Mutations in a nanobody designed against a RecX domain

The target was the RecX first three-helical domain-containing protein from a Bacillota bacterium.

Target sequence: MTAHSGLSNAVDEAVKLLSRKAYSEKNLADKLVTVGFDRTEVAECLHSLRNWHYINDREFAINRIKQLQTRLKSRAYTRLDLENLGLPKDLAGELLNTLYPEEQELRIAQQLLQKKANSQVNLRKMWAFLVRAGFSENTVHHCFPGIDPT

Starting nanobody, numbered sequentially along the chain: QVQLVESGGGLVQTGGSLRLSCAASGRTSSVPWMGWFRQAPGKEREFVSSISWTIDLTFYANSVKGRFTISRDNAKNTVYLQMNSLKAEDTAVYYCAALNSPLQTVNRPEDYDYWGQGTQVTVSS

Computed backbone of the complex, before any changes:
Amino acid sequence: MTAHSGLSNAVDEAVKLLSRKAYSEKNLADKLVTVGFDRTEVAECLHSLRNWHYINDREFAINRIKQLQTRLKSRAYTRLDLENLGLPKDLAGELLNTLYPEEQELRIAQQLLQKKANSQVNLRKMWAFLVRAGFSENTVHHCFPGIDPT
Amino acid sequence: QVQLVESGGGLVQTGGSLRLSCAASGRTSSVPWMGWFRQAPGKEREFVSSISWTIDLTFYANSVKGRFTISRDNAKNTVYLQMNSLKAEDTAVYYCAALNSPLQTVNRPEDYDYWGQGTQVTVSS
């Protein structure tokens, strides 16, 4: 019954990993493959962990969005971060619409601009900083009306 | 065409406080940035503070940071400068100014398109 022995070892390793930090389902799966478990063992392990509520991509994503907002990251940056962590695009989109609406992005942009504010920095450079940080055109235009977005 | 009128200047002792007002009228939607400058006798006009009409973003000269606070009331088209802990070196004519181009720094007087008449602030020791 080596398949059952392999699944038990995969769950034990996954629990160890989860005791150290939070993982998305994809990142946990990738880590288990890297340490040597085959994809069938990993799939069964993730199914069990999900049913036991040891992993939850929704809760993971909610916490990640809030963390990135505290770090004043744009909505676009946050969307790409969730995608890179393996979150389904529809889940990421739903959560961003709820937790990161346009009004919240404007508040984040204002906080970031005030943190960077310096009378020696010109407004064009502050505009460019917001653009490079990935803030939406609507947010950038609200902060700096009259600057050509292109 | 924007008109700017300052008020609130006067004589005050060191350590005292004053509040300046700048009432804006005309095509104020064309000037998203307002600033305060000052000019002491024999000196060039220098930047004090600026504020955006559209967002919560302010700038201060290092010499006034922590003592002066700029604010706005969009319903009254008015910008304020609360000056606390005044020092003799704050003695100057204070000017309100408006900037229509967001491509410029906030601290260069030559970039501002519209100016008020000025209000005298005198800090006596």

None of these binders was made or assayed, and every structure and binding effect is a computed prediction.

1. The first candidate carried L57Y and V106E, and was predicted to be a far looser partner than the reference (the best design so far, here the starting nanobody). L57 in CDR2 had rested against target L113 and Q114, and V106 in CDR3 against target S119 and L123. The candidate could not be placed reliably on the target. Extra bulk or charge may have disrupted these contacts, and neither mutation was kept.

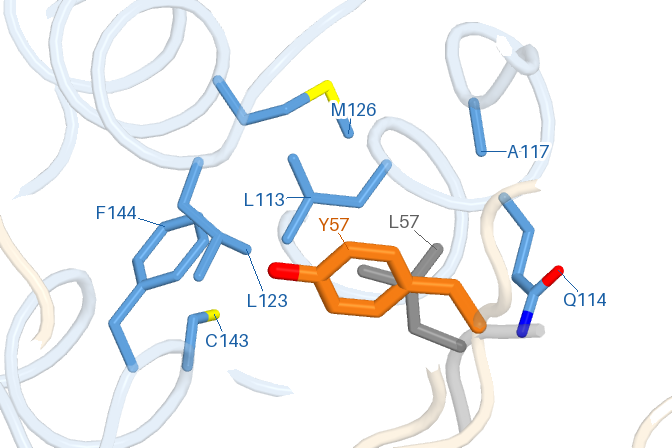
L57Y beside target L113, Q114 and M126, with the old side chain gray, the new one orange and target residues blue. Each close-up shows one of several predicted models, with close polar atoms joined by dashes; the text goes by what most predictions agree on, which may be fewer bonds.

2. With T105I in CDR3, the modelled binder held the target more firmly. Threonine had lain against target N122, whereas isoleucine also reached V121, a contact that probably suited its larger, nonpolar side chain. The binder's V106 gained a backbone hydrogen bond with target V121, and its N107 settled against the same residue. This candidate became the reference.

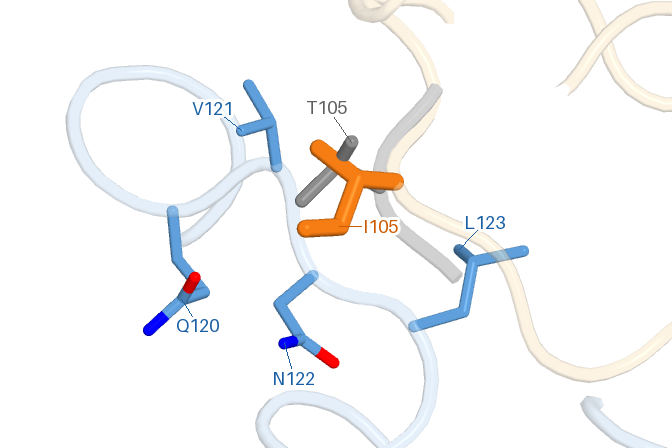
T105I beside target V121 and N122.

3. The binder with T54S and L103D was expected to bind much less avidly than the reference. In CDR2, T54 had only grazed target H142, while serine made a backbone hydrogen bond to it and met P145. In CDR3, aspartate turned a packing contact with target R124 into a salt bridge. However, the binder lost a hydrogen bond from T58 to target Q114, along with contacts from F59 to target L123 and P102 to target G146. These losses may have outweighed the gains, and the reference stood.

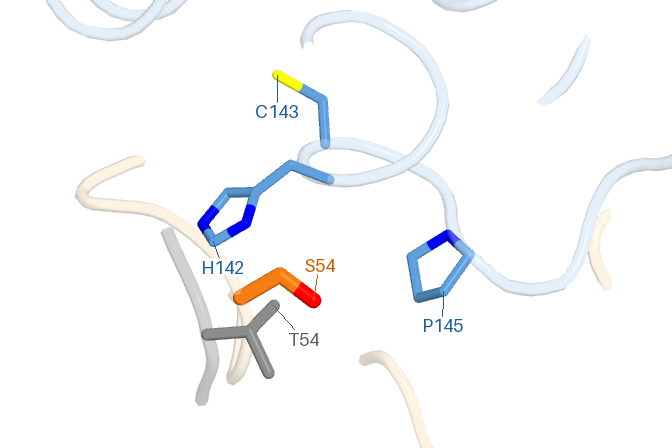
T54S beside target H142, C143 and P145.

4. Introducing W33L together with L103D gave the target a tighter predicted partner. In CDR1, leucine preserved the tryptophan's contact with target L123. D103 still lay against target R124, adding a salt bridge to it and a backbone hydrogen bond to target N122. Neighboring contacts shifted, with the binder's P32 reaching target L123 and its I55 leaving target H142. Both mutations were carried forward, although their contributions could not be separated. Since L103D was evidently tolerable, T54S became the likelier cause of the previous decline.

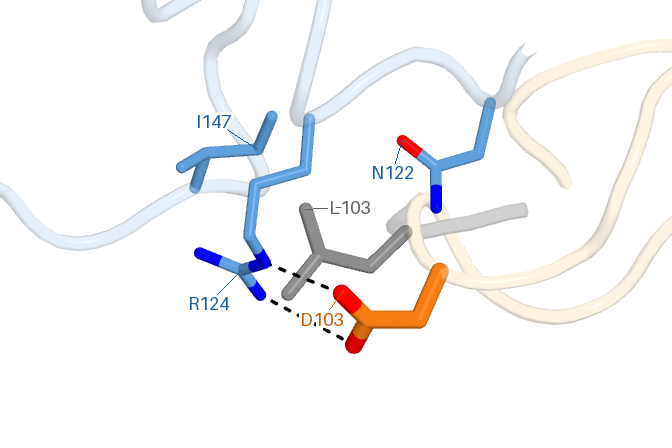
L103D beside target N122, R124 and I147.

5. With D103S and I105T, the binder was computed to hold the target less firmly. Serine offered target R124 a hydrogen bond in place of the salt bridge, and threonine kept a contact with target Q120 but lost V121. Both the missing charge and the smaller nonpolar surface plausibly mattered, the latter in agreement with candidate 2. Neither mutation was retained.

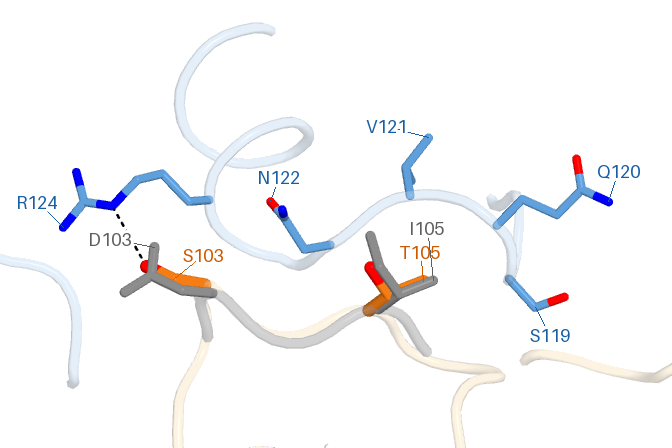
I105T and D103S beside target Q120, V121 and R124.

6. The candidate bearing L57E and N107S was predicted to bind far less avidly, and was set aside. L57 had fitted against target L113, Q114 and M126, while N107 in CDR3 had lain along target S119 and Q120, sharing a backbone hydrogen bond with S119. No dependable binding arrangement emerged. A carboxylate would probably sit poorly against leucine and methionine, although N107S may also have contributed.

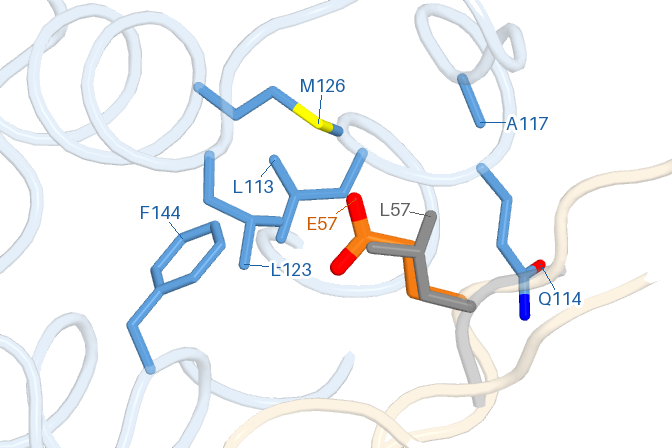
L57E beside target L113, Q114 and M126.

7. Engineering in I55H and D103N yielded a looser partner in the prediction. I55 in CDR2 had been seated against target Q110 and C143, but histidine only brushed C143, and the binder's D56 lost its backbone hydrogen bond to target Q110. Asparagine, like serine before it, reduced the salt bridge with target R124 to a hydrogen bond. Either change could account for the decline, and the reference was unchanged.

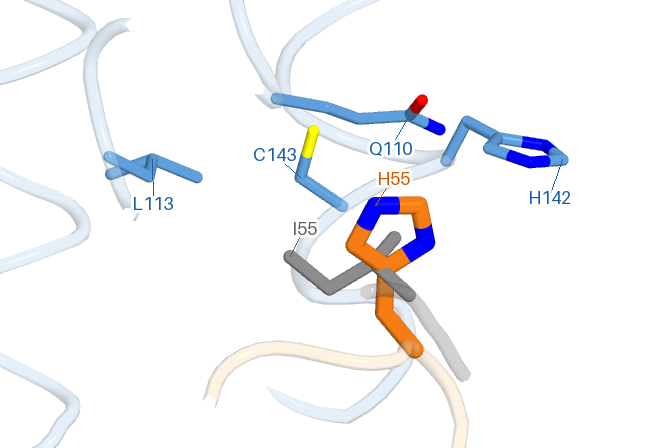
I55H beside target Q110, H142 and C143.

8. With F59L and N107Q, the modelled hold on the target was much weaker. The ring of F59 in CDR2 had spanned target A117, N118, S119, L123 and M126, whereas leucine reached only A117 and N118. The binder's T58 also lost a hydrogen bond to target Q114. Glutamine preserved the contacts of N107 and added a hydrogen bond to target S119, so the missing ring seemed the likelier cause. Both mutations were dropped.

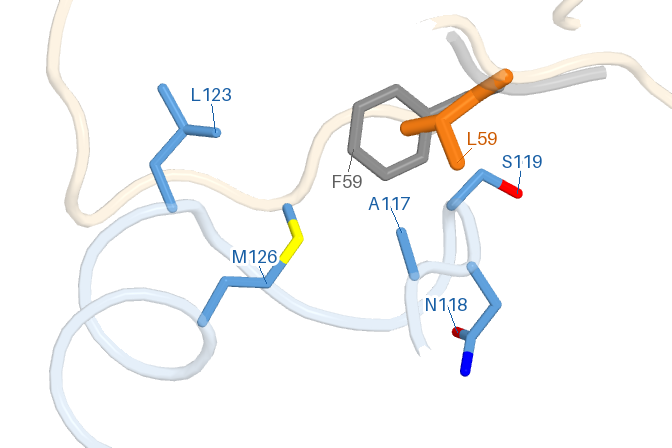
F59L beside target A117, N118, L123 and M126.

9. The binder with L57K and D103N was expected to bind far less avidly and was not pursued. The mutations removed the leucine facing target L113 and M126 and the charge facing target R124, leaving no credible model of the complex. Because D103N had allowed a bound structure in candidate 7, suspicion fell mainly on lysine. Tyrosine, glutamate and lysine at position 57 had each accompanied the same result, suggesting a preference for a moderately sized, nonpolar residue, though none was tried alone.

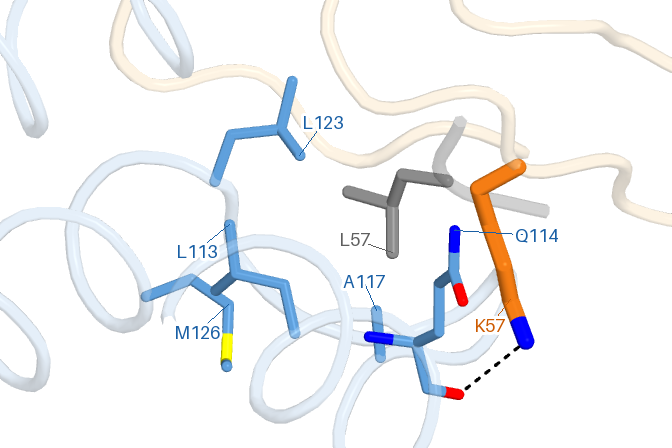
L57K beside target L113, Q114 and M126.

10. Introducing D56N in CDR2 left the predicted strength of binding essentially unchanged. D56 had made a backbone hydrogen bond to target Q110, while asparagine only skimmed Q110 and Q114. Neither that bond nor the negative charge therefore appeared essential. The reference kept its aspartate.

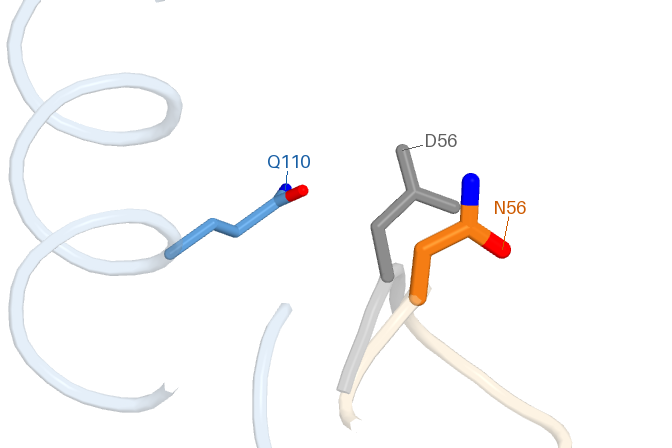
D56N beside target Q110.

11. With N100T and Q104G, both in CDR3, the binder was computed to hold the target more firmly. Position 100 made no persistent contact before or after, and position 104 stayed at the margin of target N122 and L123, with glycine also grazing V121. The binder's V106 gained a backbone hydrogen bond with target S119, while its F59 left target L123. Direct contacts explained little, although glycine may have let the loop settle more favorably. The pair was carried into the new reference.

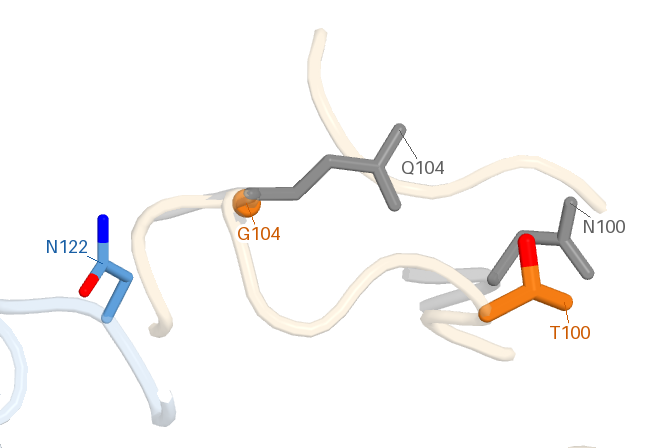
Q104G and N100T near target N122.

12. The binder with F59S was predicted to bind less avidly than the reference. Phenylalanine had covered target A117, N118, S119 and M126, but serine scarcely reached the first three and lost M126. A new hydrogen bond from the binder's T54 to the backbone of target C143 apparently did not compensate. This single mutation supported the value of a broad nonpolar side chain here, and F59 stayed.

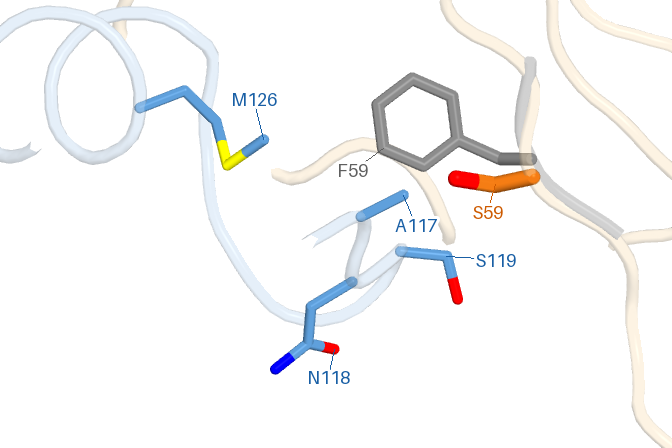
F59S beside target A117, N118, S119 and M126.

13. Introducing L33S and P102L produced a much looser predicted partner. Serine largely gave up the contact of L33 with target L123. In CDR3, leucine retained the proline's backbone hydrogen bonds with target L123 and R124 and its contact with I147, while adding packing against L123 and R124. CDR2 meanwhile lost hydrogen bonds to target Q110 and Q114 and the contact of L57 with target M126. A gap at position 33 or crowding at 102 may have shifted the binder, and neither mutation was kept.

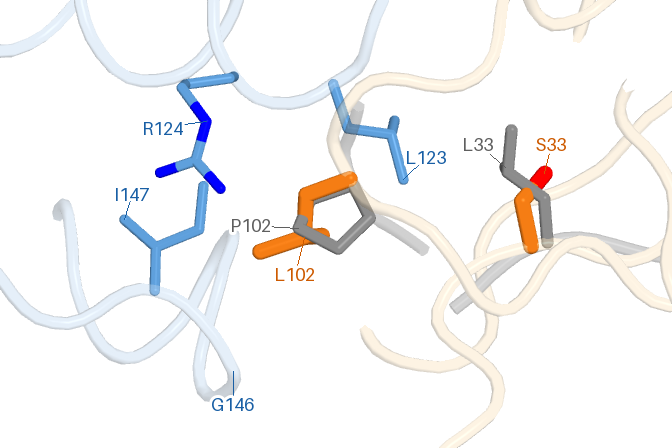
P102L and L33S beside target L123, R124 and I147.

14. With P102A, the modelled binder held the target about as firmly as before. Alanine maintained both backbone hydrogen bonds, with target L123 and R124, and the contact with target I147. The position thus seemed to work mainly through its backbone, without needing the proline ring. The reference remained in place.

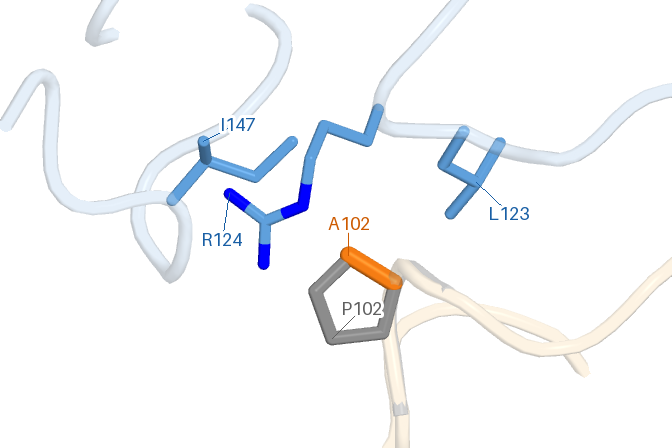
P102A beside target L123, R124 and I147.

15. The candidate with V106Q was expected to bind less avidly. Valine had formed backbone hydrogen bonds with target S119 and V121. Glutamine kept its interactions with S119 but bonded to the backbone of V121 through its side chain instead, and the binder's I105 lost its contact with that residue. Compact, branched valine probably supported the backbone pairing better, and it was retained.

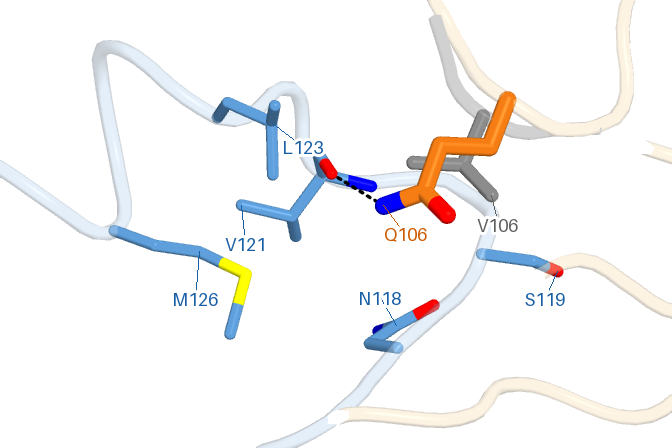
V106Q beside target S119, V121 and L123.

16. Engineering in L33A and G104W gave a far looser partner in the prediction. Alanine, like serine, hardly reached target L123, and tryptophan made only glancing contact with target N122 and L123 despite its size. Among other shifts, the binder's L57 and F59 both left target M126, and its D56 lost the bond to target Q110. Lost packing at position 33 or a stiffer, bulkier CDR3 could have been responsible, and both mutations were discarded.

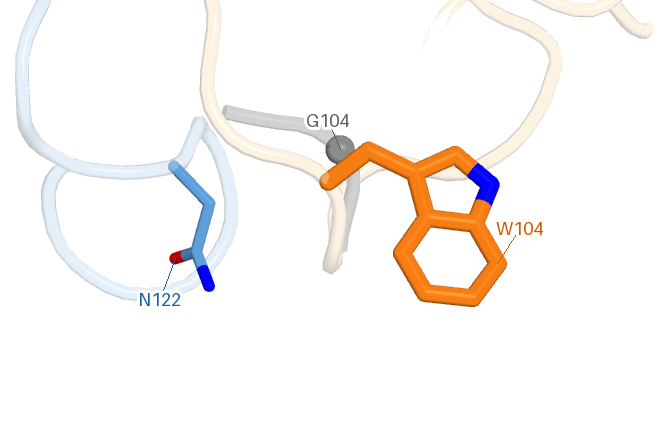
G104W near target N122.

The best design overall was candidate 11, which combined W33L, N100T, L103D, Q104G and T105I. Its interface was modelled with confidence, and its predicted binding was far stronger than that of the starting nanobody.

Final sequence: QVQLVESGGGLVQTGGSLRLSCAASGRTSSVPLMGWFRQAPGKEREFVSSISWTIDLTFYANSVKGRFTISRDNAKNTVYLQMNSLKAEDTAVYYCAALTSPDGIVNRPEDYDYWGQGTQVTVSS

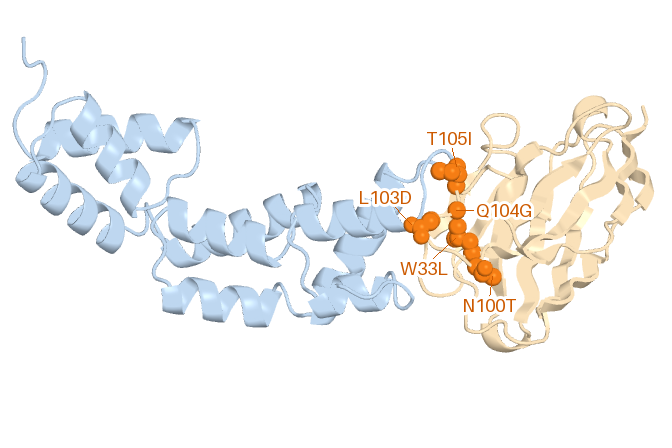
The final complex, with the target pale blue, the binder pale orange and the side chains that differ from the start shown as orange spheres.

The predictions favored a binder that engaged the target with nonpolar CDR2 side chains and the CDR3 backbone. In CDR2, they favored phenylalanine at 59 across target A117 to S119 and M126, leucine at 57 against target L113 and M126, and isoleucine at 55 against target C143, with T58 bonded to target Q114. In CDR3, they favored isoleucine at 105 against target V121, valine at 106 pairing with the backbone of target S119 and V121, and a negative charge at 103 facing target R124. Leucine at 33 covered target L123, and glycine at 104, introduced with T100, appeared to suit the loop. D56N and P102A made little predicted difference.

The clearest changes to avoid were serine at 59, glutamine at 106 and a return to threonine at 105, since each comparison involved a single mutation. On the less certain evidence of paired mutations, the predictions also disfavored charged or aromatic residues at 57, very small residues at 33, serine at 54, histidine at 55, loss of the charge at 103 and added bulk at 102 or 104.